Scientist: The target is bacterial holo-[acyl-carrier-protein] synthase: MGESSNIRVGIDLVRISAIAESLASFGDRFLHRVFTEAEVTYCMSAPMLVSSRLAVRFAAKEATRKALRLDGVGWRDIEVVRQPDGACDIELHGATMAKCGAGRLALSMSHEGDHATAVVIADRNRQ

The starting nanobody, numbered sequentially, is: DVQLVESGGGLVQPGGSLRLSCAASESSITGLILAWYRQGPGEQRELVAVILANGAAYYADSVKGRFTISRDNAKNMVYLLMSNLRPEDTAVYYCNRFNYKPWGQGTQVTVSS

Predicted complex (target, then binder):
Amino acid sequence: MGESSNIRVGIDLVRISAIAESLASFGDRFLHRVFTEAEVTYCMSAPMLVSSRLAVRFAAKEATRKALRLDGVGWRDIEVVRQPDGACDIELHGATMAKCGAGRLALSMSHEGDHATAVVIADRNRQ
Amino acid sequence: DVQLVESGGGLVQPGGSLRLSCAASESSITGLILAWYRQGPGEQRELVAVILANGAAYYADSVKGRFTISRDNAKNMVYLLMSNLRPEDTAVYYCNRFNYKPWGQGTQVTVSS
């Protein structure tokens, strides 16, 4: 058979101010329910950028769930990891990792004004 | 709803130290992310330090190594220990929940010879 591939795409758009409101309302509970320790440490390392850094990561997690068609809440199973060159990738954990495998996801994130966005491309059929 | 009142500001010489206090009432600070902000003359309010419920602390680059934020949940208090003060640290300092919009009165810190 030919070179067909099963490409899936997920996108999400998040208001940075909505993330800020969640932090103000729920504090550490929101922070640790959604984000891994490594994500929290990185985002908090520049306090002026916390809300935007968290917002793009939330968008990336949502985009990943859409691309992989995942149900339920497993936000910490989808981790945005920062590479030495500054690029960001998705790392899957737990049952999600076992089912989907790492290395088949591409991520791009951006923010402007009060909006953060992420796009995730999943390549399910590679020959 | 938690009420936060800042105190401990004053006049201090360059190189000096000062400890700001933030007394909470009406409810506990346990579980909240708390922060100190400051606003200098003609400047926008800026974040100085943040402390998580578990005690992890984070600082603006301009104050790293000189300021220390701490909390005492049992006493319902938040503190900012400022060391090696500089004239550019002159500002009204505010204690608040992180990213919370309503502001208190603040406490004035003036660093001059």

Colleague: Every structure and outcome here is computed rather than measured.

Scientist: Does changing the binder's Tyr100 to Arg retain, exceed or fall short of the starting design's predicted binding?

Colleague: It falls short in the prediction. Tyr100, in CDR3, only grazes the target's Ala24, yet the mutant cannot be placed reliably. So slight a contact doesn't explain the loss.

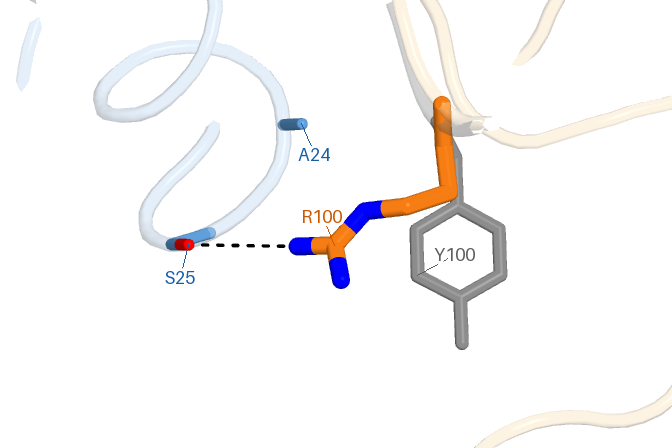
Tyr100 to Arg near target Ala24 and Ser25, with the old side chain gray, the new one orange and target residues blue. The close-ups each come from a single predicted structure, whose polar contacts are dashed; a bond that most other predictions lack is treated as absent in the text.

Scientist: Before I order Val50 to Ile with Phe98 to Tyr, do they hurt predicted binding?

Colleague: No, they look essentially neutral. In CDR2, Ile50 meets the target's Met44 as valine does. In CDR3, Tyr98 keeps phenylalanine's contacts with target Leu23 and Val50 and adds a hydrogen bond to Ser51. Binder Asn99 loses its own bond to that serine, and Ala53 its packing on target Asp28, so the changes may cancel. The starting design stays.

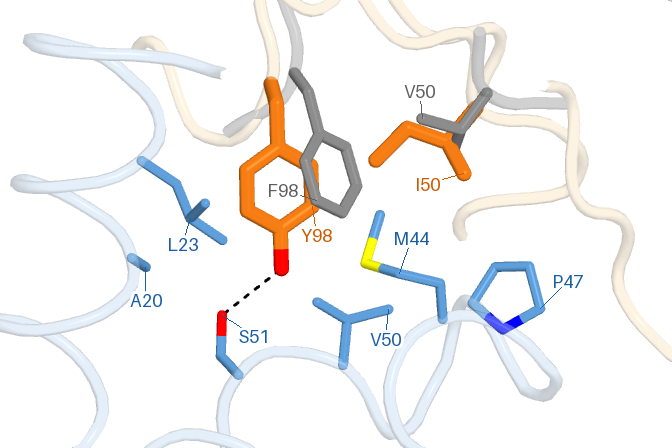
Val50 to Ile and Phe98 to Tyr, with target Leu23, Met44, Val50 and Ser51.

Scientist: Does the mutant with Gly31 to Ser and Tyr58 to Met gain or lose affinity?

Colleague: It loses predicted affinity, and its placement is uncertain. Gly31 in CDR1 brushes target Gly27 and Asp28, while Tyr58 in CDR2 rests on Met44. Flexible methionine may replace that ring poorly, but either substitution could be responsible.

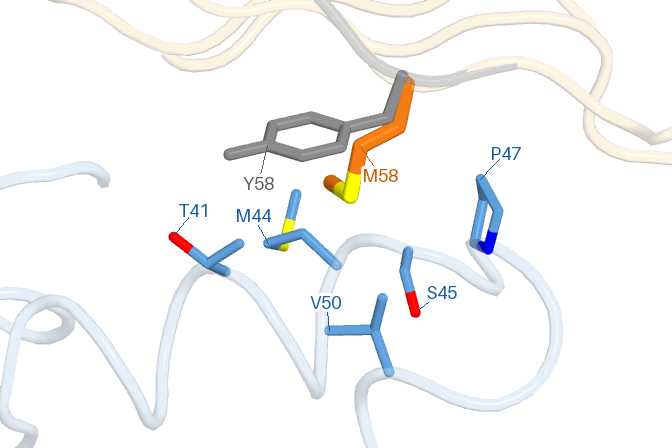
Tyr58 to Met, overlaid on the earlier pose near target Thr41 and Met44.

Scientist: What would you expect Arg97 to His to do to binding?

Colleague: Probably weaken it. Arg97 in CDR3 hydrogen-bonds to the backbone of target Ala24, and no dependable pose emerges with histidine, which may be too short to reach.

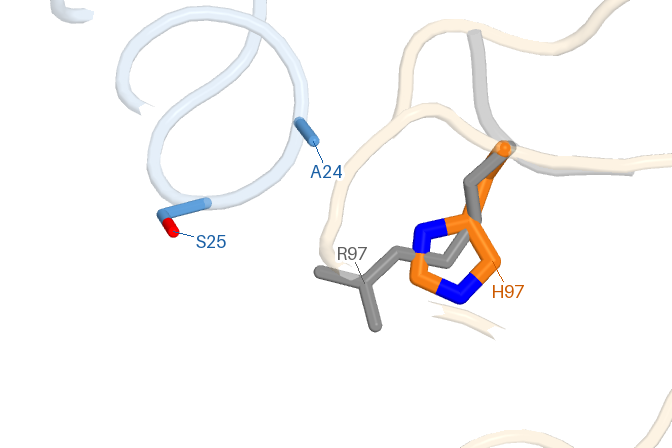
Arg97 to His, overlaid on the earlier pose near target Ala24 and Ser25.

Scientist: Do Tyr58 to Phe and Tyr59 to Val strengthen or weaken the modelled complex?

Colleague: They weaken it, leaving the pose unresolved. Phenylalanine keeps the ring that lies against target Met44, and Tyr59 hardly reaches target Pro47, so the contacts offer no clear explanation.

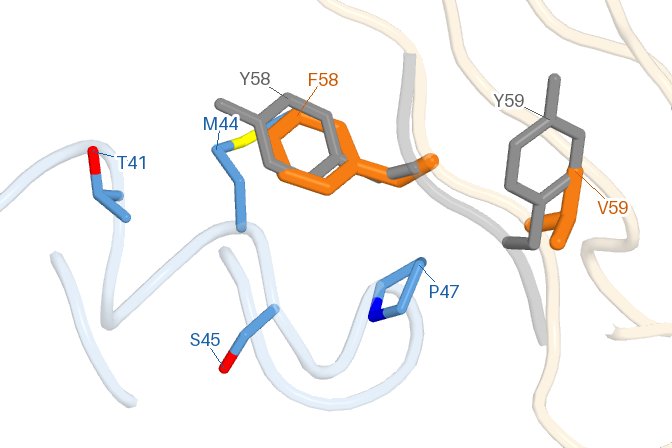
Tyr58 to Phe and Tyr59 to Val, overlaid on the earlier pose near target Met44 and Pro47.

Scientist: How does Leu52 to Tyr with Tyr100 to Phe compare with the best design so far?

Colleague: It probably underperforms. Leu52 in CDR2 nestles against target Leu31, and the mutant has no reliable fit. A rigid ring may suit that spot poorly, though the lost hydroxyl at position 100 could also matter.

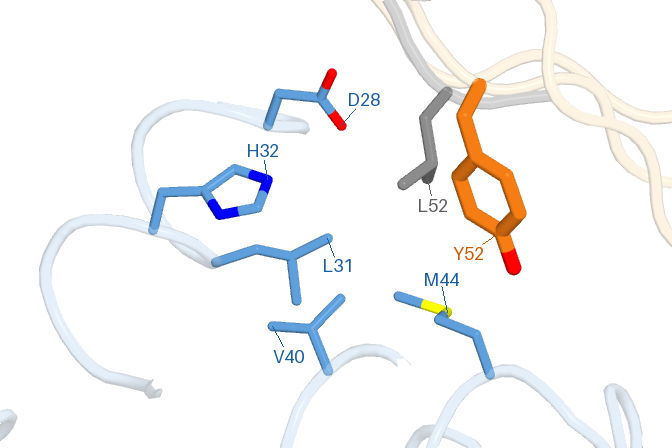
Leu52 to Tyr near target Leu31, His32 and Met44.

Scientist: With Tyr58 to Arg and Tyr100 to Gln, is binding retained?

Colleague: It is predicted to fall short, with no trustworthy pose. Both rings give way to flexible polar chains, and arginine may be a poor partner for the target's nonpolar Met44. The two effects can't be separated.

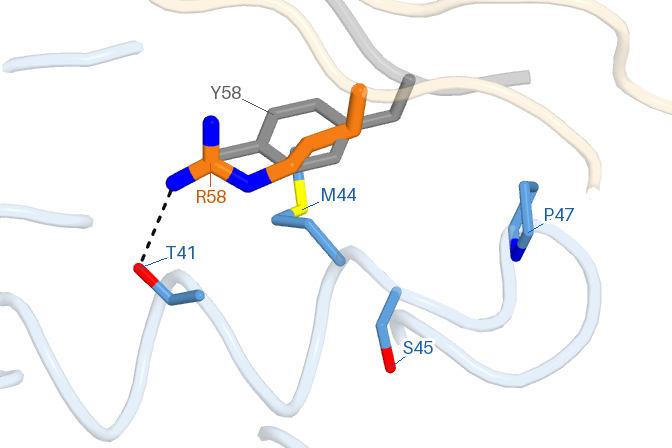
Tyr58 to Arg near target Thr41, Met44 and Pro47.

Scientist: Would Gly31 to Met with Ala53 to Arg hurt binding?

Colleague: Yes, predicted binding suffers, and the arrangement becomes unclear. Ala53 in CDR2 touches target Asp28 and hydrogen-bonds to it through its own backbone, with Gly31 nearby. Arginine offers a complementary charge, but there may be no room for long side chains.

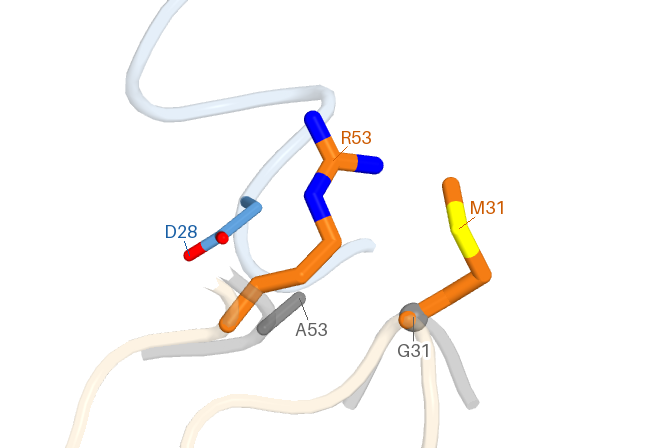
Gly31 to Met and Ala53 to Arg beside target Asp28.

Scientist: Is affinity gained or lost with Leu52 to Trp and Ala53 to Tyr?

Colleague: Lost, according to the prediction, which finds no convincing pose. Two large neighboring rings might crowd target Leu31 and Asp28, where leucine and alanine sit comfortably.

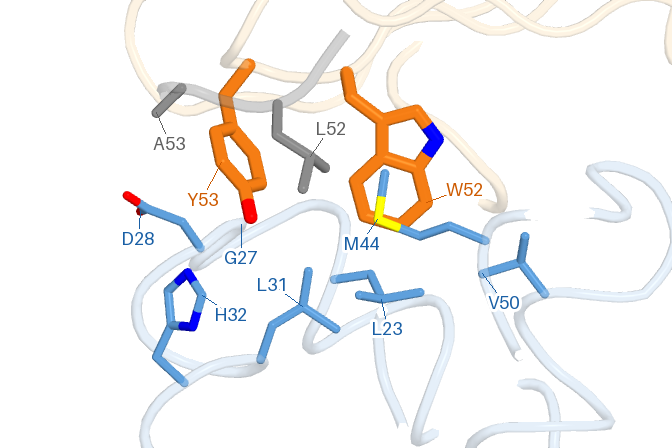
Leu52 to Trp and Ala53 to Tyr near target Asp28, Leu31 and His32.

Scientist: What do you expect from Ile33 to Ser with Asn99 to Ser?

Colleague: Probably weaker binding. Ile33 in CDR1 covers target Gly27, Asp28 and Leu31, while Asn99 in CDR3 touches Ala20 and bonds to Ser51. The mutant's position is uncertain, perhaps because serines are too small to fill those spaces.

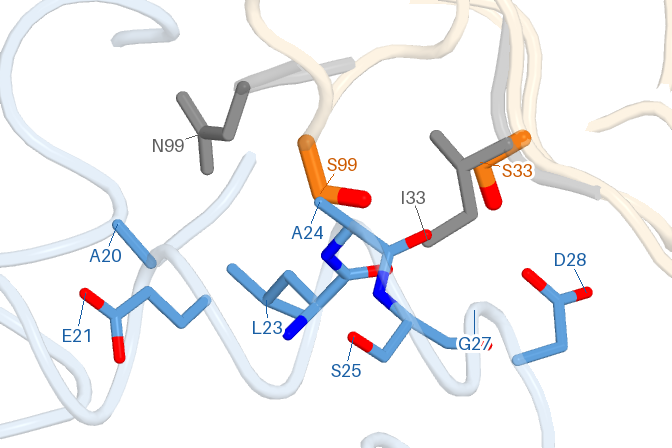
Ile33 to Ser and Asn99 to Ser, overlaid on the earlier pose near target Ala20, Gly27 and Asp28.

Scientist: Do Ala53 to Lys and Phe98 to Trp make the complex stronger or weaker?

Colleague: Weaker, as modelled, with no settled pose. Lysine may crowd target Asp28, or tryptophan may outgrow phenylalanine's place against target Leu23 and Val50.

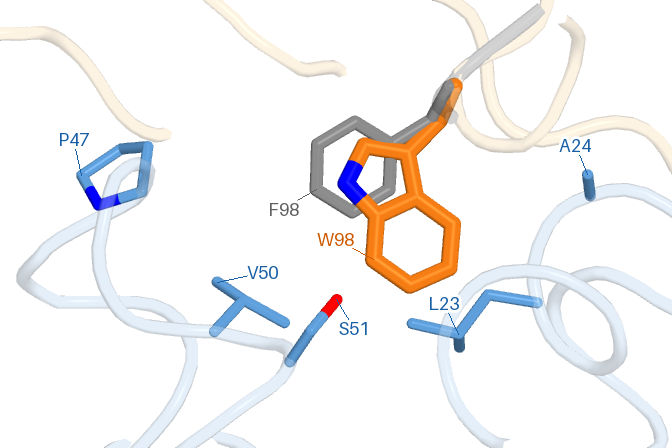
Phe98 to Trp, overlaid on the earlier pose near target Leu23 and Val50.

Scientist: Evaluate Phe98 to Ile with Asn99 to Phe against the best design so far.

Colleague: It probably outperforms it. Ile98 keeps target Leu23 but releases target Val50. Phe99 gives up asparagine's hydrogen bond and spreads across target Ala20, Leu23, Val50 and Ser51. A ring there seems to cover this largely nonpolar patch better, even though the binder's Val50 loses target Met44. Both substitutions carry forward.

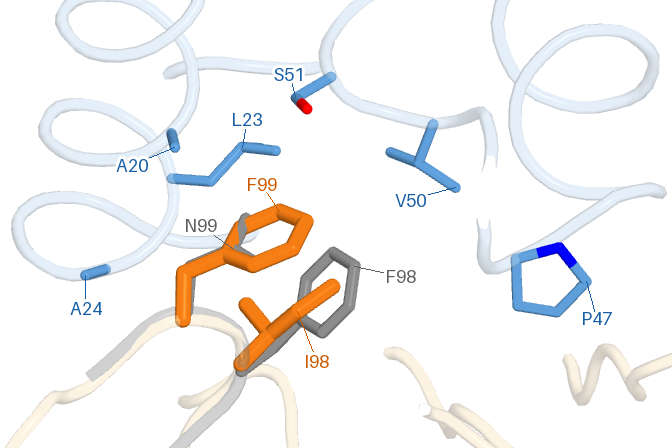
Phe98 to Ile and Asn99 to Phe against target Ala20, Leu23, Val50 and Ser51.

Scientist: Does adding Ala53 to Lys and Arg97 to Tyr retain, exceed or fall short of that design's predicted binding?

Colleague: It falls far short in the prediction, with no credible pose. The substitutions may disturb two hydrogen bonds at once, those to target Asp28 and the Ala24 backbone.

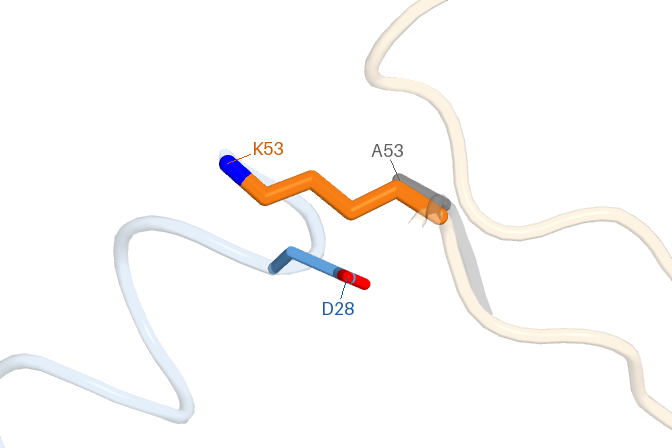
Ala53 to Lys, overlaid on the earlier pose beside target Asp28.

Scientist: Before Val50 to Ile with Asn54 to Arg goes on the order sheet, does it hurt?

Colleague: No, it is predicted to help greatly. Ile50 presses against target Pro47, which valine only skims in the best design so far. Asn54 in CDR2 scarcely meets target Asp28, whereas Arg54 bonds to it through its own backbone and both packs against and hydrogen-bonds to His32. Extra reach plausibly helps at both positions, and the pair is kept.

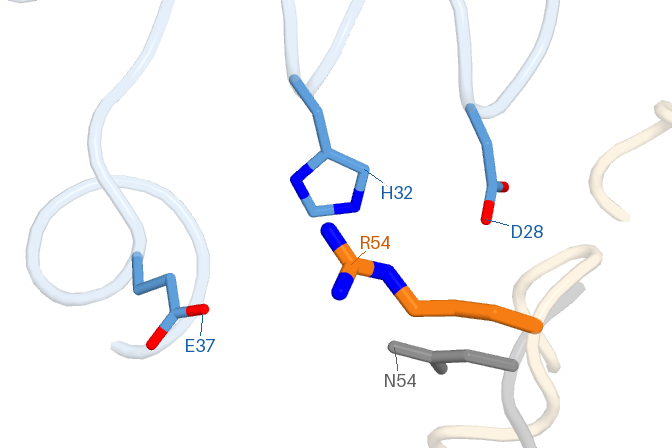
Asn54 to Arg with target Asp28, His32 and Glu37.

Scientist: Do Ile50 to Val and Leu52 to Phe gain or lose affinity?

Colleague: They lose a great deal of predicted affinity, and the pose becomes unreliable. Valine may pull away from target Pro47, while another ring at position 52 may sit badly against Leu31. Ile50 and Leu52 stay.

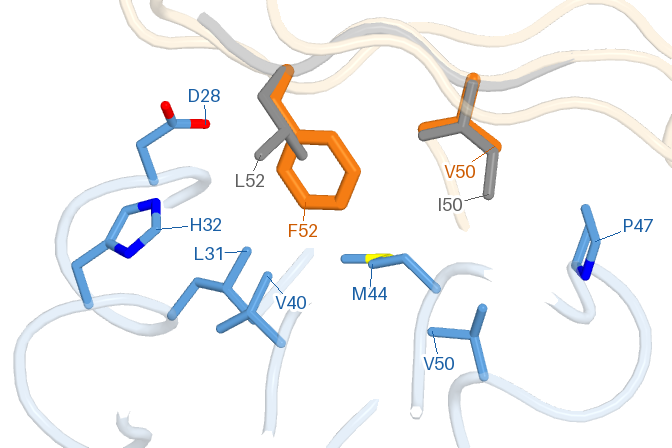
Ile50 to Val and Leu52 to Phe near target Leu31, Met44 and Pro47.

Scientist: What would you expect Ala53 to Gly to do to binding?

Colleague: Probably strengthen it. Glycine gives up packing on target Asp28 but keeps the backbone hydrogen bond, and binder Ile50 and Leu52 both gain contact with target Met44. Removing the methyl may let CDR2 settle closer. This substitution is kept.

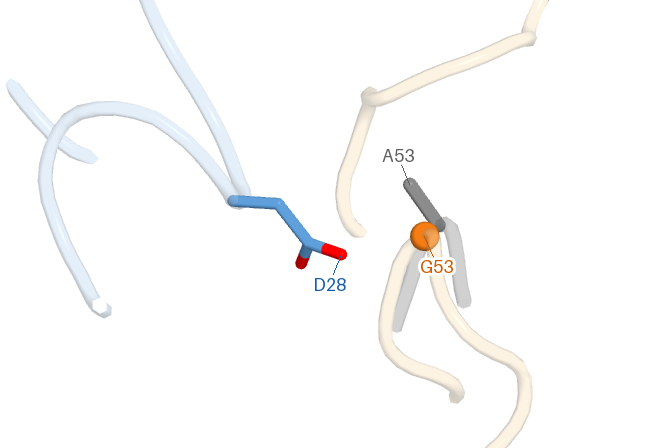
Ala53 to Gly beside target Asp28.

Scientist: Which design comes out best overall?

Colleague: The one with Val50 to Ile, Ala53 to Gly, Asn54 to Arg, Phe98 to Ile and Asn99 to Phe. Its modelled interface is confident, and it is predicted to bind far better than the start: DVQLVESGGGLVQPGGSLRLSCAASESSITGLILAWYRQGPGEQRELVAIILGRGAAYYADSVKGRFTISRDNAKNMVYLLMSNLRPEDTAVYYCNRIFYKPWGQGTQVTVSS

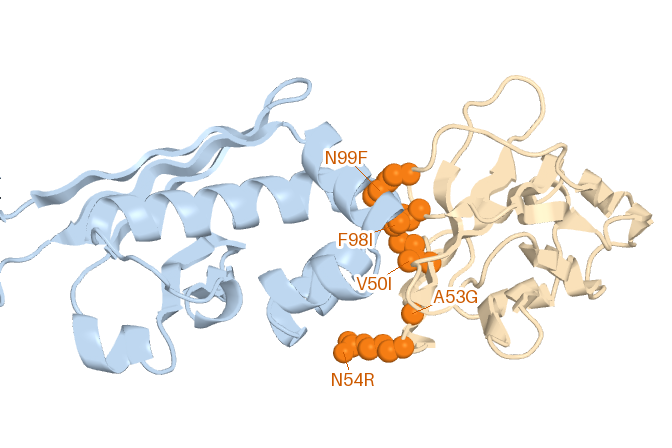
The final complex, with the target pale blue, the binder pale orange and changed side chains as orange spheres.

Scientist: What does this target want from a binder?

Colleague: The predictions favor nonpolar cover on its helices. Binder Ile98 and Phe99 share target Leu23, with the ring also reaching Ala20, Val50 and Ser51. Binder Ile33, Leu47, Ile50, Leu52 and Tyr58 together cover target Leu31, Met44 and Pro47.

They also favor glycine at binder positions 31 and 53, whose backbones hydrogen-bond to target Asp28, and long arginines at 54 and 97. In the final model, Arg54 packs against target His32 and forms a salt bridge with Glu37, while Arg97 bonds to the Ala24 backbone.

They argue against bulk at binder positions 31 and 53, rings at 52, serines at 33 and 99, and replacing Tyr58, Arg97 or Tyr100. Most of those warnings come from paired substitutions, so the individual blame remains uncertain.